An arginine on one of the target's helices, facing a pair of binder aspartates, is the most distinctive residue of this site. The target is the HTH-type transcriptional activator hxlR from Flavobacteriales, and a 70-residue minibinder meets it mainly through its first and third helices.

Target sequence: MIALKRCQSQVGKKTIHSMENSTNPENECITYSEKSEKNYDALNTLQLISGKWKILIMKSIAKSCPKRFGELRKDMDSMSQGTLTTQLRELEENGLICRKIYAEVPPKVEYKLSNLGITLLPIISELGNWWQDYSLCIKNK

Starting binder: SGNGYRYEAVLEEIMNIYYAGKYAEAERRFNELLALVQNDEDMSEEDKKATIDIHRDIFDEVKRLVAAQQ

This is the structural model for those sequences.
Amino acid sequence: MIALKRCQSQVGKKTIHSMENSTNPENECITYSEKSEKNYDALNTLQLISGKWKILIMKSIAKSCPKRFGELRKDMDSMSQGTLTTQLRELEENGLICRKIYAEVPPKVEYKLSNLGITLLPIISELGNWWQDYSLCIKNK
Amino acid sequence: SGNGYRYEAVLEEIMNIYYAGKYAEAERRFNELLALVQNDEDMSEEDKKATIDIHRDIFDEVKRLVAAQQ
């Protein structure tokens, strides 16, 4: 659906309502009930990155990879170390990031995006793009 | 204010001790680290478990890496 195009051009006029799908007010909505199993796939994806921190952590790692715990803490200044640890554990368990441990002097522990985590970045970017367009639509009448 | 430790920095020090061959001292310091985490008033039980689990995994991996150098 290209709702973003309508939003950009006519936010203050008819962004929510553009062209109706047929000719008559009683055709104001379209049902999409026969594909219910695919709807759970999107929900499962959103739950995988849910909460206020997981997307921010992944984007921080993507910006400068790999990252150490202290660097992630610095990027997310308001997050406690316990919360960061829980978020990293969950991201690792879900296969979105990898932990690398180096027994060198001094020892080093680093985090990077997994190959699977990298494939999620374009999807996250599109969520951000949608939000930008949405924000403009709401601000402009 | 609970405890102001940066647990990752303490673990790094413990790993240095282990790498230097001071195995018993590193184990003792590691057990002390776990106790500090367990008693941290600012952490939820979920955060404590995650912190303990991750720190144990990291220390175990360092032990394996050092052993492989033998």

All structures and binding outcomes here are computed predictions, not laboratory measurements. Each variant is made from the working design, the best so far, and its replacements carry forward only if it ranks higher.

## I58T

How does I58T compare with the starting design? Its predicted affinity falls short. Binder I58, on the third helix, rests against the target's strand residues R99, I101 and V109. The smaller threonine may weaken that packing, but the variant cannot be placed reliably on the target.

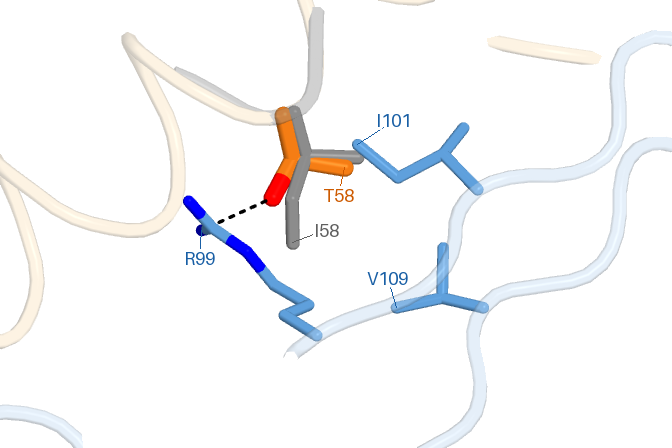
Binder replacement I58T, with the old side chain in gray, the new one in orange, and target R99, I101 and V109 in blue. These views use one predicted model apiece and draw its polar contacts as dashes; only those that persist from model to model count as bonds in the text.

## Y19R/M43R

How does Y19R/M43R rate as a modification? It is predicted to harm binding. Binder Y19 lies against target loop residues A103 and V105, while binder M43 only grazes target G82. The new contacts are uncertain, though extra arginines may suit this arginine-rich site poorly.

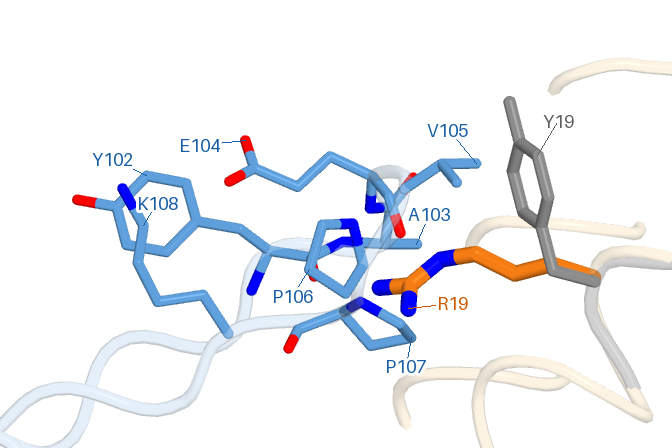
Y19R laid onto the earlier pose, beside target residues Y102 through K108.

## A50L/D57L

Does A50L/D57L improve the fit at the interface? No, modelled binding worsens. Binder A50 sits against target T85 and T86, and binder D57 forms salt bridges with target R89 and R99. No dependable pose emerges, so crowding at 50 and lost charge pairing at 57 both remain possible causes.

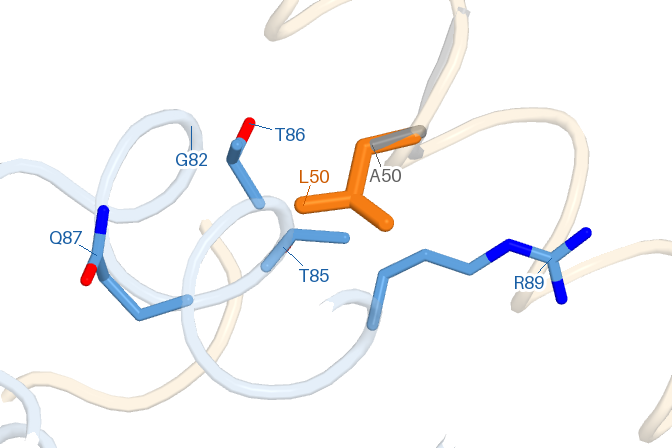
A50L laid onto the earlier pose, near target T85, T86 and R89.

## M43N/D57Y

Does M43N/D57Y lose or gain affinity? It loses predicted affinity, and its placement is unresolved. Binder loop residue M43 contributes little contact, so suspicion falls on removing the aspartate that pairs with target R89 and R99, although neither replacement is tested alone.

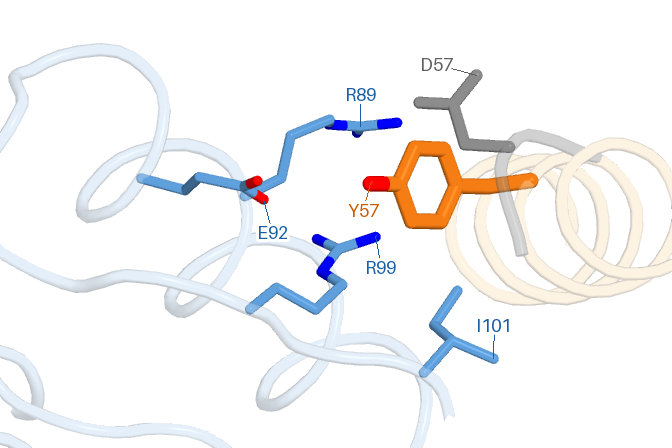
D57Y with target R89, E92, R99 and I101.

## E12Y/I54Q

Which binds more strongly, E12Y/I54Q or the working design? The working design is predicted to. Binder E12 makes a salt bridge with target R68, which tyrosine cannot reproduce, and binder I54 leans on target T85 and R89. With both changed and no trustworthy structure, the cause stays open.

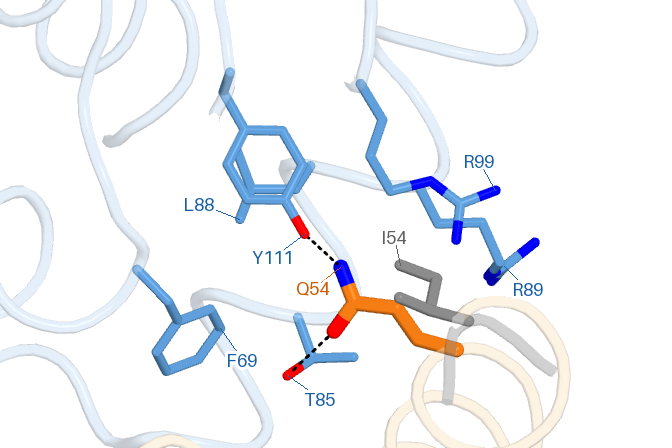
I54Q among target residues including T85, R89 and R99.

## E8Q/Y19L

Should E8Q/Y19L be adopted or avoided? Avoided, since computed binding drops. On the binder's first helix, E8 touches target F69, and Y19 covers target A103 and V105. The replacements remove a charge and an aromatic ring, but the resulting complex is too uncertain to show which matters.

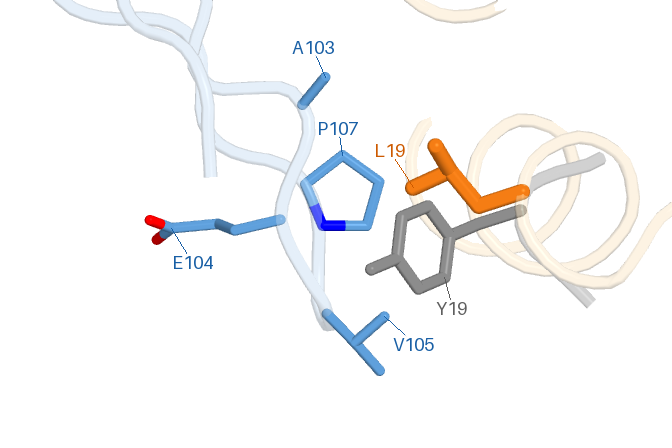
Y19L with target A103, E104, V105 and P107.

## R6D

How does R6D compare with the working design in affinity? It is predicted to outperform it. Binder loop residue R6 holds a positive charge close to target R73, whereas aspartate just brushes target R73 and Q81. With so little new contact, relief of repulsion is the likely explanation. R6D is carried forward.

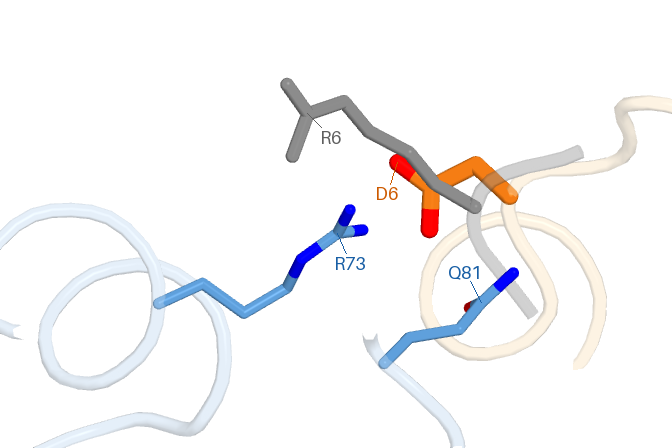
R6D with target R73 and Q81.

## M15Q/I58L

How does M15Q/I58L rate? It is very harmful to predicted binding. Binder M15 contacts target P107 and V109, and binder I58 contacts target R99, I101 and V109. The variant has no reliable pose, but a polar glutamine and a differently branched leucine could each disturb this largely nonpolar patch.

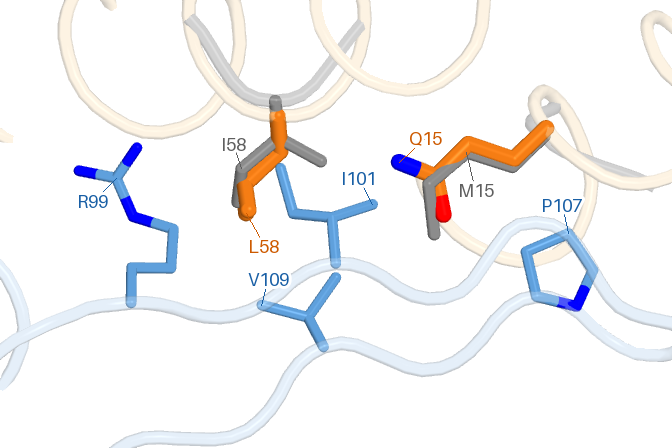
M15Q/I58L laid onto the earlier pose, with target R99, I101, P107 and V109.

## I58T with D6 present

Does I58T improve complementarity now that the binder carries D6? No, modelled binding is about the same. Threonine gives up isoleucine's contact with target V109 but still touches I101 and hydrogen bonds to R99, perhaps an even trade. These contacts do not explain why it fares worse in the starting design. The binder keeps I58.

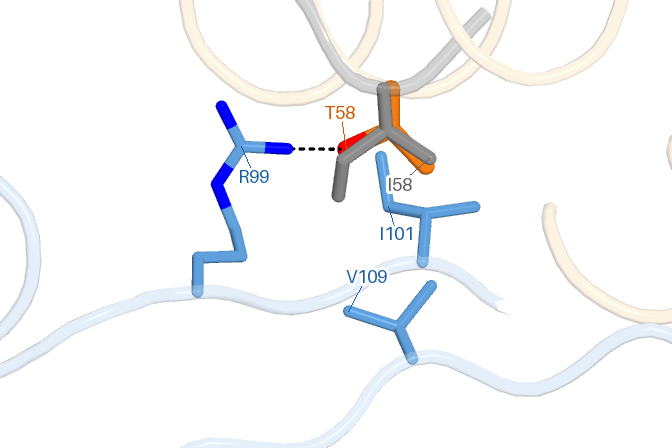
I58T with target R99, I101 and V109.

## I58L/E61D

Does I58L/E61D gain or lose affinity? It is expected to lose it. Binder I58 and E61 both rest on target I101, and the new contacts cannot be established. Altered branching or a shorter acid may loosen that packing. Both variants containing L58 rank lower, but neither isolates it.

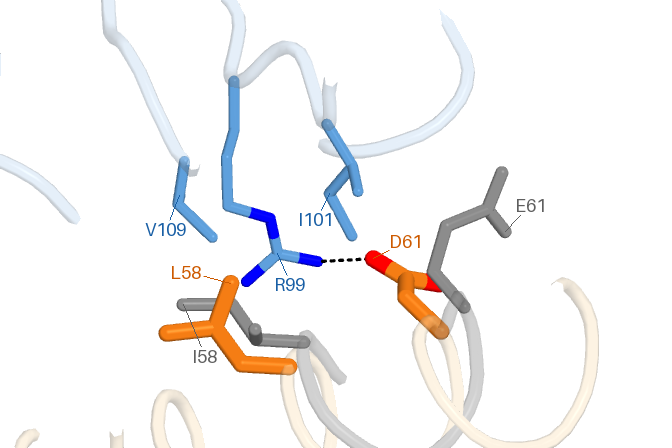
I58L/E61D with target R99, I101 and V109.

## L65Q

Which binds more strongly, L65Q or the working design? Neither, as they look equivalent in the prediction. Binder L65 lies against target I101 and A103. Glutamine keeps the A103 contact and hydrogen bonds to the backbone of I101, while binder S1 gains a hydrogen bond to target Q81. Polar contacts may offset the lost packing, and L65 stays.

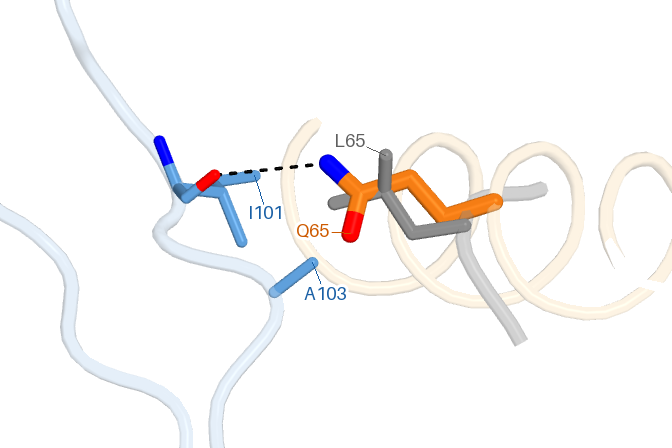
L65Q with target I101 and A103.

## A50E

Should A50E be adopted or avoided? Avoided, because predicted binding drops. Binder A50 tucks its methyl group against target T85 and T86. Where glutamate would sit is unclear, but this result and the earlier leucine variant are both consistent with limited room.

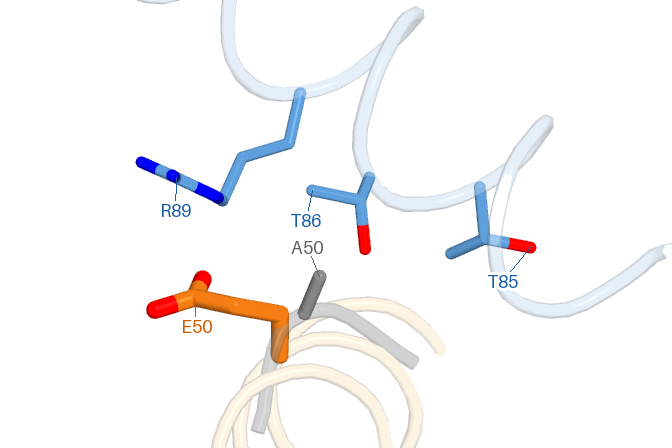
A50E with target T85, T86 and R89.

## I54D/V62F

How does I54D/V62F compare with the working design? It far outperforms it in predicted affinity. Binder D54 keeps isoleucine's contacts with target T85 and R89 and adds salt bridges to R89 and R99. Binder V62 scarcely reaches target I101, whereas phenylalanine spreads across I101, A103 and P107.

Elsewhere, binder D53 loses its salt bridge to target R89, and binder E46 and A50 ease away from target T86 and T85, respectively. The new charge pairing, the aromatic packing or both appear to outweigh those losses. Both replacements are kept.

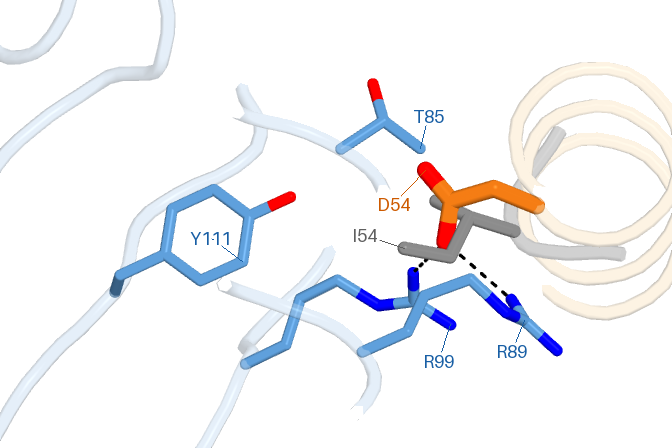
I54D with target T85, R89, R99 and Y111.

## E8L/D54N

How does E8L/D54N rate? Its predicted effect is most likely neutral. Binder L8 keeps glutamate's contact with target F69 and adds V109. Binder N54 still touches target T85 and R89 but loses the salt bridges. Meanwhile, binder D6 pairs with target R73 and meets F69, and binder E12 reaches target K108. Gains and losses may cancel, and the working design stands.

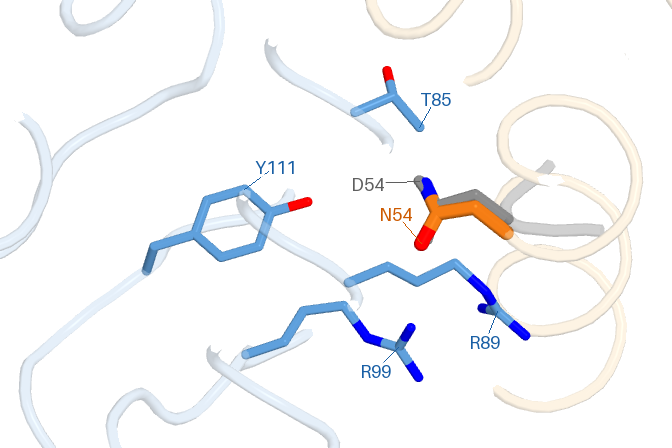
D54N with target T85, R89, R99 and Y111.

## E8F/E46K

Does E8F/E46K improve complementarity? Yes, modelled binding improves. Binder F8 covers target F69 and V109, a nonpolar surface that plausibly suits a ring better than a glutamate. Binder E46 only skims target T86, whereas lysine forms a salt bridge with target E90. Binder D6 and E61 also gain salt bridges to target R73 and R99, respectively. Both replacements carry forward, with their separate contributions unknown.

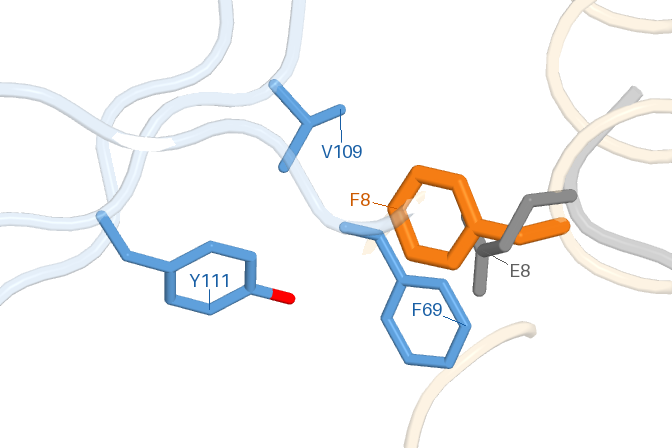
E8F with target F69, V109 and Y111.

## Y19L/V66F

Does Y19L/V66F lose or gain affinity? Neither, according to the prediction. Binder Y19 touches target A103, E104 and V105, while leucine settles on V105 and P107, and binder F62 loses its own contact with that proline. Binder F66, like the valine before it, hardly reaches target A103. Packing seems merely rearranged, and neither replacement is kept.

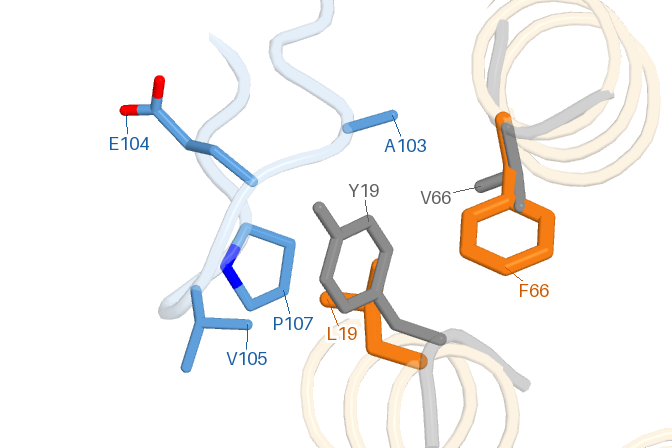
Y19L/V66F with target A103, E104, V105 and P107.

## N16E

Which binds more strongly, N16E or the working design? Their computed binding looks equivalent. Binder N16 rests on target P107, and glutamate extends that contact to V105. Neither nonpolar residue offers a partner for the charge, which may explain the lack of gain. The binder keeps N16.

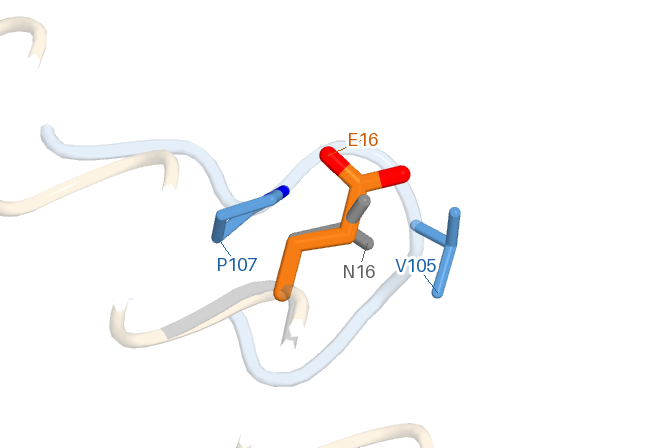
N16E with target V105 and P107.

## What does this target want from a binder?

The best design overall carries R6D/E8F/E46K/I54D/V62F. It ranks far above the start in predicted binding, and its interface is modelled with confidence.

Final sequence: SGNGYDYFAVLEEIMNIYYAGKYAEAERRFNELLALVQNDEDMSEKDKKATIDDHRDIFDEFKRLVAAQQ

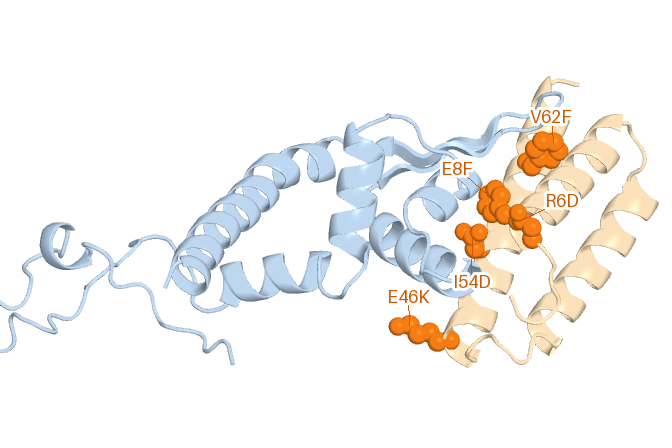
The whole final complex, with the target in pale blue, the binder in pale orange, and side chains that differ from the start as orange spheres.

The predictions favor acids facing the target's arginines: binder D6 at target R73, E12 at R68, and D54, D57 and E61 around R89 and R99. The charges reverse at binder position 46, where lysine meets target E90. Binder D47 hydrogen bonds to target T83 and T86, and the backbone of binder Y5 and Y7 to target Q81, though no variant tests these positions.

They also favor nonpolar cover for the target's F69 and its I101 to V109 stretch, supplied by aromatic rings at binder positions 8, 19 and 62, along with M15 and I58. Of the retained replacements, only R6D is tested alone. Binder positions 16 and 65 tolerate glutamate and glutamine, respectively, while threonine at 58 depends on the background.

The predictions argue against arginine at binder position 6 and large side chains in place of A50. On the weaker evidence of paired replacements, they also discourage removing the acid at 57, making 15 polar or putting leucine at 58.